Interviewer: The target is threonine--tRNA ligase, mitochondrial 1-like, from Prunus, possibly a single domain of it.

Target sequence: VLLSVCLLYCWNTTKGNGPSGLVHVRQIVCPVSHTALPYALQVRDQLHQAGYYVDVDTSDKTIQKKVRQAQMAQYNYILVVGAEEVQNGQVSVRVRDKGDVTVMSMEGLLQHFKDQVEAFH

Starting minibinder sequence: ELSFWDKYDAFDDKVKEVAKSSDESSEKERKALENIIKDADDLEEELEKIEEEEDIDEWMKKTMTKFFKKLKKAKDLKDIRKILFGD

Predicted structure:
């Protein structure tokens, strides 16, 4: 039951088969510090369960360097999680080319992606 | 010359090397800490002068400023390790 509905939406709207339909929505979770890494992995797992392809930066780089490198790699979404996000169940979302950072709950993030997939249709 | 990010990358590498050191010489640790604090202060001043260069937005400035300020308050390398690696 691994989120067949979300995969079908992405697959149908991009006319791709399986994972190739998610290829132009690149996301990475960047934990601010080692203490946020377990939460970052949970965020990835929840997004994977919803059918989204998500990377995690597990390195010991500073958050500034992680975000810089993700920008250079042209990720569409850079999801930053630090102590405040861990405590509040939130994610700081940076969208490529927007310049703004928005804090969302995990539920809000999932709804945001669902809305984006539906907008392509 | 060197961009802010080039300077930051060099600083980041230096701080991580010092933090992972098992060196037990108090004098070497004290000097390394003083050097880290001075470099952090210098980078913080440079960061405040950057406007649209290096793709540094307000979130990045705020985040880096907090990081530099934490480093400047460190009393020993254990504080540095906590700032870099948590706990």
């Amino acid at each position: 039951v691994l989120l067949s509905v979300c995969l079908l939406y992405c697959w149908n709207t991009t006319k791709g088969n399986g994972p190739s339909g998610l290829v132009h929505v690149r996301q990475i979770v960047c934990p601010v510090s080692h203490t946020a890494l377990p939460y970052a992995l949970q965020v990835r797992d929840q997004l994977h369960q919803a059918g989204y392809y998500v990377d995690v930066d597990t390195s010991d780089k500073t958050i500034q360097k992680k975000v810089r490198q993700a920008q250079m790699a042209q990720y569409n979404y850079i999801l930053v999680v630090g102590a405040e996000e861990v405590q509040n169940g939130q994610v700081s979302v940076r969208v490529r080319d927007k310049g703004d950072v928005t804090v969302m709950s995990m539920e809000g993030l999932l709804q945001h992606f669902k809305d984006q997939v539906e907008a392509f249709h | 010359e060197l961009s802010f990010w080039d300077k930051y990358d060099a600083f980041d590498d230096k701080v991580k090397e010092v933090a992972k050191s098992s060196d037990e010489s108090s004098e070497k640790e004290r000097k390394a800490l003083e050097n880290i604090i001075k470099d952090a202060d210098d980078l913080e001043e440079e960061l405040e002068k950057i406007e649209e260069e290096e793709d540094i937005d307000e979130w990045m400035k705020k985040t880096m400023t907090k990081f530099f300020k934490k480093l400047k308050k460190a009393k020993d390398l254990k504080d540095i390790r906590k700032i870099l690696f948590g706990d």

Designer: All structures and binding effects here are computed, not measured.

Interviewer: Assume D57Y is introduced into the binder. Is binding predicted to drop?

Designer: Yes, it is predicted to drop sharply. Asp57, in a binder loop, forms a salt bridge with the target's Arg94. Tyrosine replaces that compact negative charge with a large neutral ring, and the mutant has no dependable binding pose. Losing the charge and adding bulk could both contribute. The starting design remains the running best.

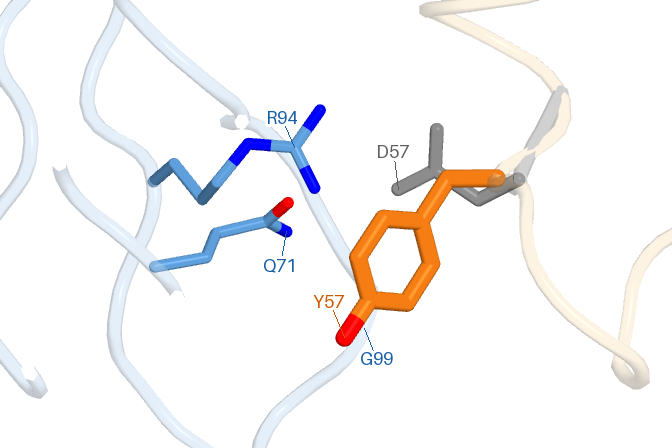
D57Y overlaid on the earlier pose near target Gln71 and Arg94, with the old side chain gray, the new one orange and target residues blue. These views use one predicted model apiece and draw its polar contacts as dashes; a bond that most other predictions lack is treated as absent in the text.

Interviewer: Which way does D55E/L71M/L84R shift affinity?

Designer: Upward, and the predicted gain is large. In the binder's fourth helix, Leu84 only grazes target Thr62, whereas Arg84 lies against it and hydrogen-bonds to the backbone of target Asp60. The binder's loop residue Asp55 has no lasting contact, but the longer Glu55 reaches target Arg68 for a salt bridge. Position 71, in the third helix, makes no stable contact either way.

Elsewhere, binder Trp5 gains contact with target Lys65, while binder Asp12 and Asp13 lose their salt bridges to it and binder Tyr8 stops resting on target Gln64. The new polar links plausibly outweigh these losses, though their shares can't be separated. This mutant becomes the running best.

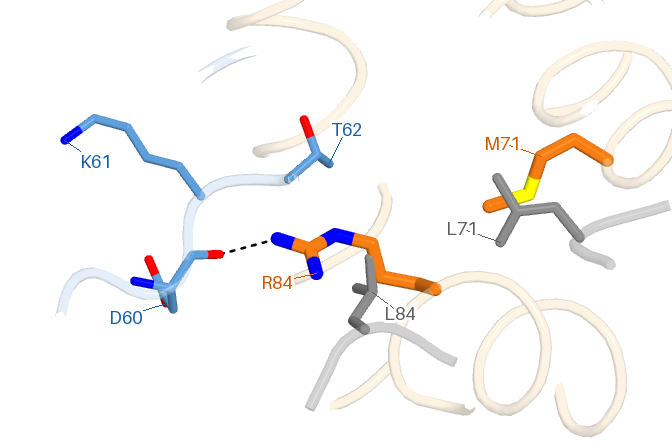
L84R and L71M, shown with target Asp60, Lys61 and Thr62.

Interviewer: Good or bad for binding: Y8F/K16P/M60E/M64R?

Designer: Very bad, by prediction, with no convincing pose. In the binder's first helix, Phe8 lacks the hydroxyl that lets Tyr8 hydrogen-bond to target Thr62. Pro16 gives up the salt bridge from Lys16 to target Asp60 and may distort that helix. In the third helix, Met60 lies against target Gln64, Val67 and Arg68, and Met64 against Gln64; both become charged. Any of these could hurt, and none is kept.

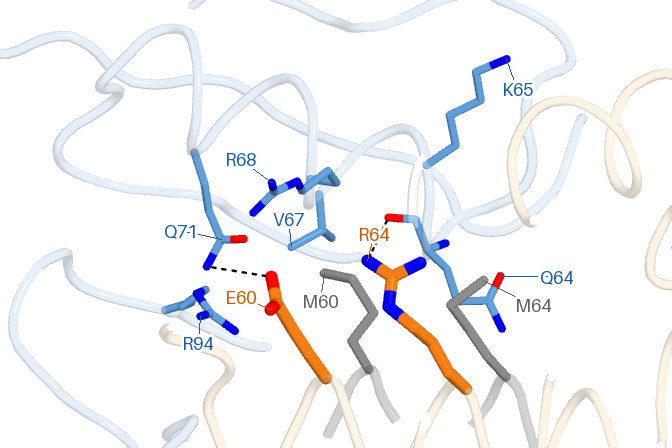
M60E and M64R, with target residues including Gln64, Val67 and Arg68.

Interviewer: Should I expect R84N to boost binding?

Designer: No, expect a steep decline, with no reliable pose. Asparagine can donate hydrogen bonds, but it is neutral and much shorter than arginine. It probably cannot lie along target Thr62 and reach the backbone of target Asp60. Binder Arg84 stays.

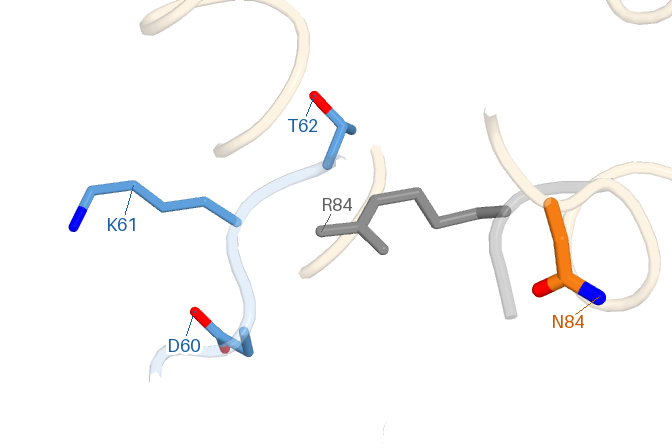
R84N overlaid on the earlier pose, beside target Asp60, Lys61 and Thr62.

Interviewer: Can I order W5Q/D12N/M60Y without worrying about losing binding?

Designer: No, binding likely drops a long way, and no pose can be trusted. Binder Trp5, in the first helix, rests on target Lys65 and Arg68, and glutamine offers much less surface. Tyrosine puts a rigid ring where flexible binder Met60 fits against target Gln64, Val67 and Arg68. Binder Asp12 only brushes target Asp60 and Thr62, though Asn12 does remove a charge. The cause can't be singled out, and the running best stands.

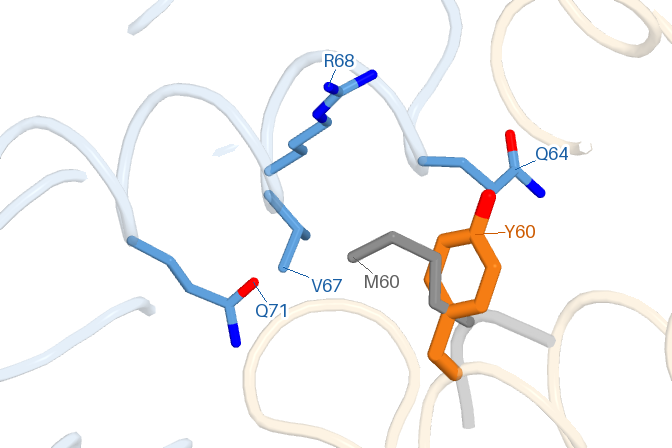
M60Y beside target Gln64, Val67, Arg68 and Gln71.

Interviewer: Suppose we introduce F85R. Is binding predicted to drop?

Designer: No, it's predicted to rise. Phe85, in the binder's fourth helix, has no lasting target contact, and Arg85 merely skims target Val32, Ser33 and His34. Binder Trp5 shifts from target Lys65 to Gln64, and binder Trp59 picks up target Val80. Meanwhile, binder Tyr8 no longer lies against target Thr62, and binder Lys16 loses its salt bridge to target Asp60. These contacts don't clearly explain the gain, but this is the new running best.

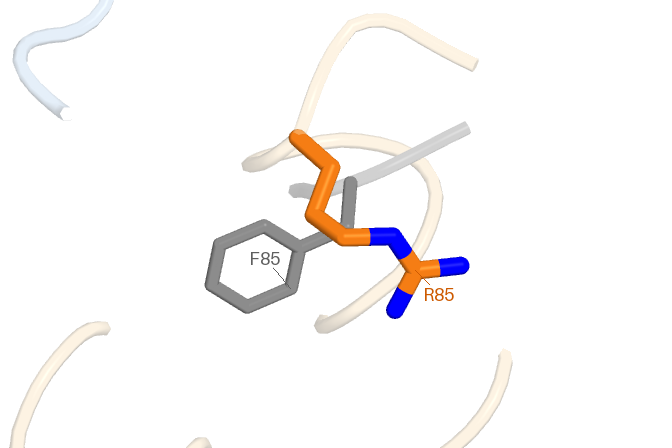
F85R, with no target residue close enough to be drawn.

Interviewer: Predict the direction in which D12R/K16I/R84L/R85K shifts affinity.

Designer: Downward; affinity likely falls heavily, and no credible pose emerges. In the running best, binder Asp12 again forms a salt bridge with target Lys65, so Arg12 would set positive against positive. Leu84 cannot make arginine's hydrogen bond to the target's Asp60 backbone. Ile16 removes a positive charge near target Lys65, and Lys85 keeps the charge at a marginal contact. I suspect binder positions 12 and 84 most, but that is inference. We keep none of these.

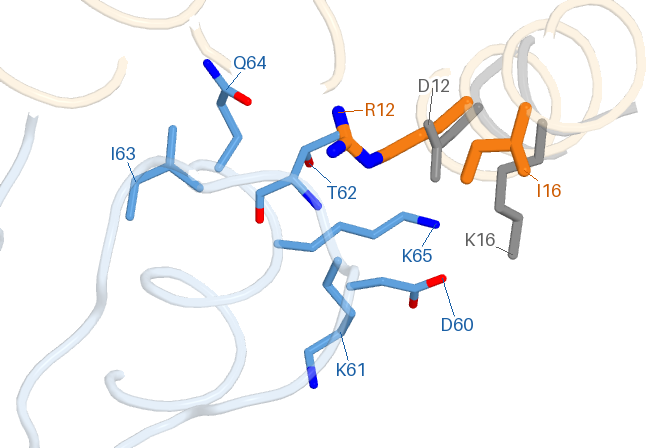
D12R and K16I overlaid on the earlier pose, along target Asp60 to Lys65.

Interviewer: Is D9E good or bad for binding?

Designer: Neither; predicted binding is about the same. Asp9, in the binder's first helix, forms a salt bridge with target Lys65, and so does Glu9. The flexible lysine seems to accommodate either length of acid. The running best keeps Asp9.

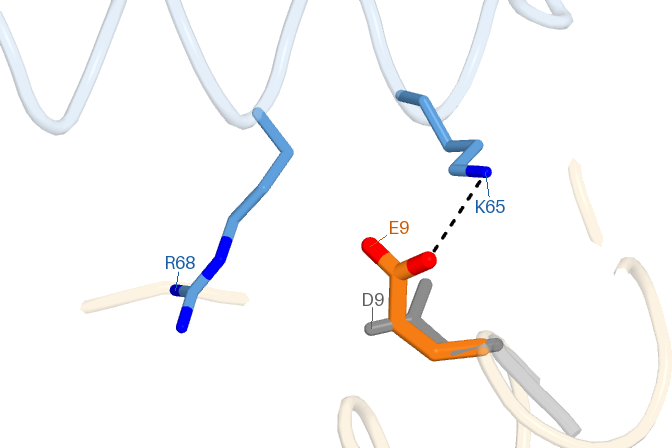
D9E beside target Lys65 and Arg68.

Interviewer: Should I expect a boost from M60F?

Designer: No, expect a large decline. Binder Phe60 lies against target Gln64 and Val67, just as Met60 does. However, binder Trp5 loses its contact with Gln64, and binder Tyr8 its hydrogen bond to that residue. The rigid ring may disturb how its neighbors gather around Gln64, so being hydrophobic appears not to be enough here. Met60 stays.

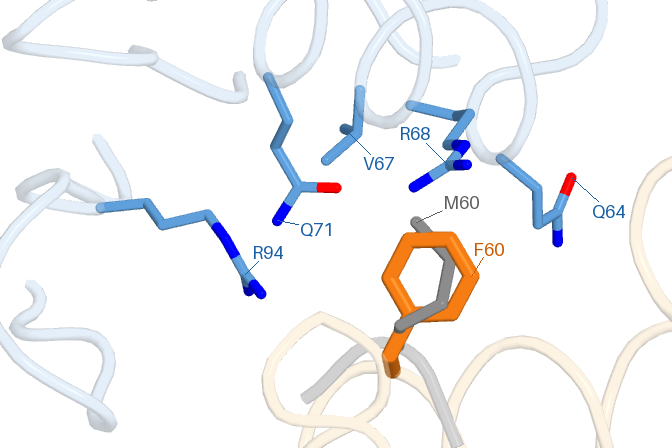
M60F, with target residues including Gln64, Val67 and Arg68.

Interviewer: Can I order W5M/Y8F/K28A/T63R without fear of losing binding?

Designer: No, binding likely drops severely. Binder Met5 keeps tryptophan's contact with target Arg68 but loses Gln64. Binder Phe8 rests on Gln64, without tyrosine's hydrogen bonds to target Thr62 and Gln64 or its contact with Lys65. Position 28, in the binder's second helix, has no regular contact before or after.

There are gains too. In the third helix, Thr63 lies against target Gln64, while Arg63 makes a backbone hydrogen bond to it and a salt bridge with target Glu85. Binder Asp13 pairs with target Lys65, and binder Phe67 meets target Thr62. These apparently fail to compensate, so the running best is unchanged.

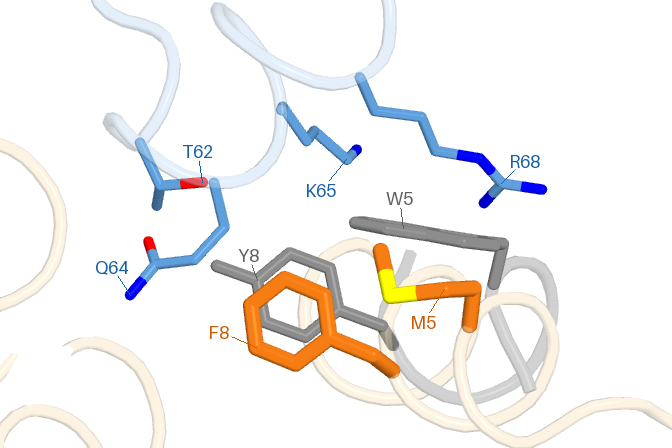
Y8F and W5M, with target Thr62, Gln64, Lys65 and Arg68.

Interviewer: Assume W5D/Y8N/R84H/D87L goes in. Is binding predicted to drop?

Designer: Yes, predicted to drop greatly, with no well-defined pose. Small polar residues replace binder Trp5 and Tyr8, the rings that cover target Gln64, Lys65 and Arg68. His84 probably lacks arginine's reach to the target's Asp60 backbone. Asp87, at the binder's end, only grazes target Ser33 and Thr35, making it a weaker suspect. The mutant is set aside.

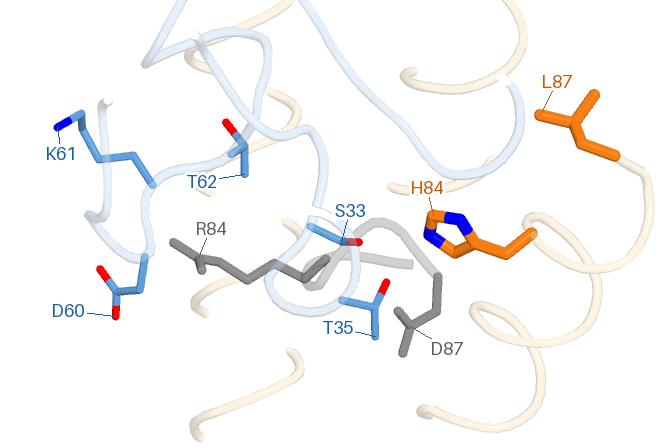
R84H and D87L overlaid on the earlier pose, with target Ser33, Thr35, Asp60 and Thr62.

Interviewer: In which direction does W5M alone shift affinity?

Designer: Downward; affinity likely drops, though less than with W5M/Y8F/K28A/T63R. Binder Trp5 spans target Gln64 and Arg68, while Met5 reaches only Arg68. Binder Tyr8 gains contact with Gln64, and binder Thr63 a backbone hydrogen bond to it, but these seem not to replace the broad indole ring. Trp5 stays.

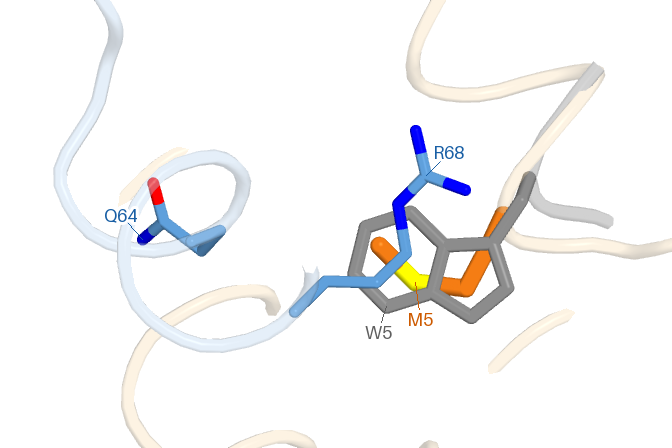
W5M beside target Gln64 and Arg68.

Interviewer: And E54V/E55P/D57S, good or bad for binding?

Designer: Bad, by a wide predicted margin. This strips the acids from those binder loop positions. Pro55 loses the salt bridge to target Arg68, Ser57 loses the one to target Arg94, and Val54 gives up a faint contact with target Gln71 and Arg94. Binder Met60 gains contact with Arg68, but Trp5 and Tyr8 lose their respective contact and hydrogen bond with target Gln64. The target's arginines seem to need negative partners, and the loop stays as it is.

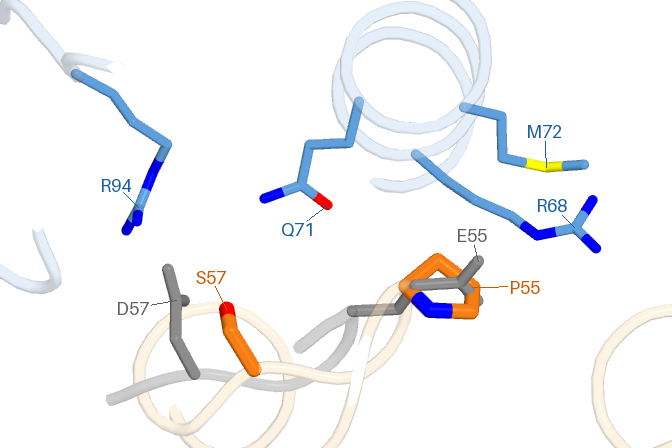
D57S and E55P, with target Arg68, Gln71 and Arg94.

Interviewer: Should I expect D9E/T65I/F67Y/D87E to boost binding?

Designer: Yes, a boost is likely. Binder Glu9 keeps the salt bridge to target Lys65 and now also lies along its side chain, while binder Tyr8 gains contact with target Gln64. In the binder's third helix, position 65 has no stable contact as threonine or isoleucine, and Tyr67 brushes target Thr62 as well as the Gln64 that Phe67 grazes. Binder Glu87 just skims target Thr35.

D9E alone is predicted to be neutral, so the other substitutions or the combination presumably matter, though the contacts don't show how. This becomes the running best.

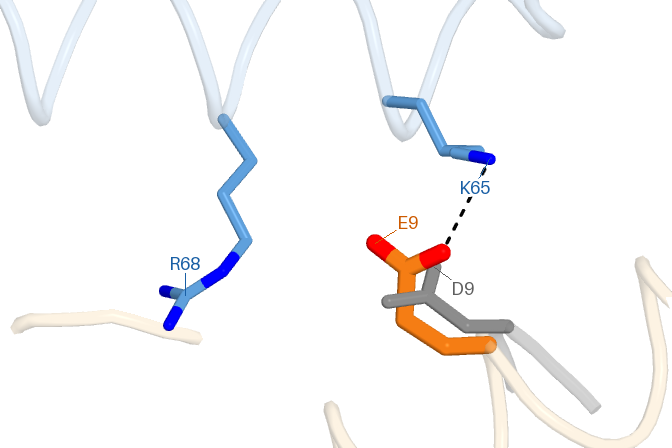
D9E, shown with target Lys65 and Arg68.

Interviewer: Can I order D57S on its own without worrying about binding?

Designer: No, binding likely drops. Binder Ser57 hydrogen-bonds to target Arg94, but the salt bridge is gone, and binder Tyr8 and Thr63 no longer lie against target Gln64. Together with D57Y, this suggests that the charge itself matters. Asp57 stays.

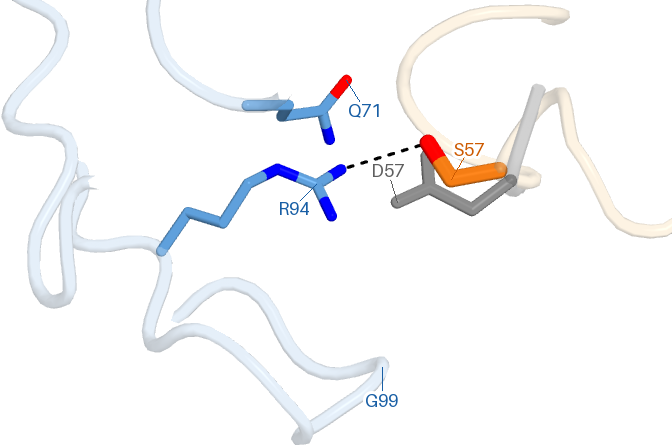
D57S near target Gln71, Arg94 and Gly99.

Interviewer: Assume Y8K/E55Q/R84H/E87L is introduced. Is binding predicted to drop?

Designer: Yes, it's predicted to drop substantially. Binder Lys8 still rests on and hydrogen-bonds to target Gln64, but loses Thr62 and Lys65. Neutral Gln55 forfeits the salt bridge to target Arg68, His84 loses target Asp60 and Thr62, and Leu87 loses a light touch on target Thr35. Binder Asp12 also stops pairing with target Lys65. Relief of the like-charge approach between binder Lys16 and that lysine seems small compensation. The running best stands.

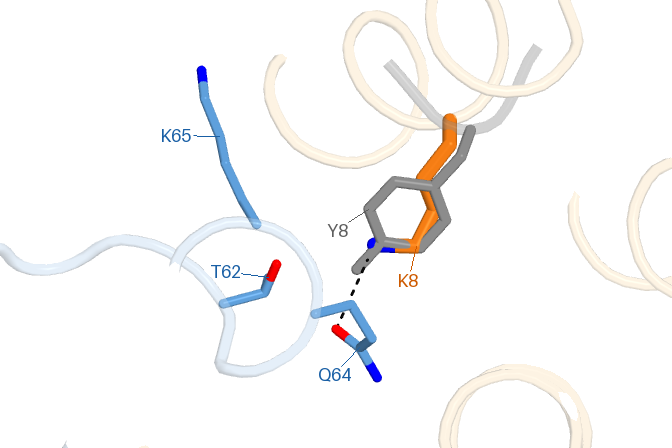
Y8K beside target Thr62, Gln64 and Lys65.

Interviewer: Which design is best overall?

Designer: The one carrying D9E/D55E/T65I/F67Y/L71M/L84R/F85R/D87E. It is predicted to bind far better than the start, with a confidently modelled interface.

Final sequence: ELSFWDKYEAFDDKVKEVAKSSDESSEKERKALENIIKDADDLEEELEKIEEEEEIDEWMKKTMIKYFKKMKKAKDLKDIRKIRRGE

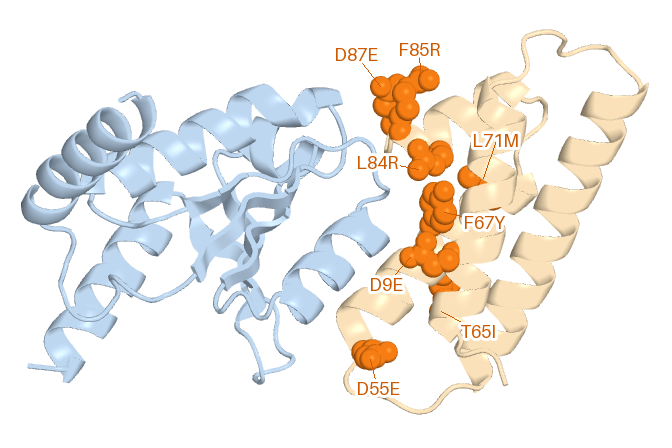
The final complex, with the target pale blue, the binder pale orange and side chains that differ from the start as orange spheres.

Interviewer: What does this target want from a binder?

Designer: The predictions favor acids facing its positive residues: binder Glu55 for target Arg68, Asp57 for Arg94, and Asp12 plus either acid at position 9 for Lys65. They favor close packing around target Gln64, from binder Trp5, Tyr8, Met60, Thr63 and Met64, with the tyrosine also hydrogen-bonding to target Thr62 and Gln64. Binder Trp59 covers target Val67, Val80 and Val101, although no mutant tests it. The long Arg84 reaches the target's Asp60 backbone, and arginine is preferred to phenylalanine at binder position 85 for less clear reasons.

Single substitutions argue against neutralizing binder Asp57, shortening Arg84, shrinking Trp5 or putting a phenyl ring at position 60. Replacing Tyr8, removing the acid at 55 and placing a positive charge at 12 also look unfavorable, but that evidence comes only from combined substitutions.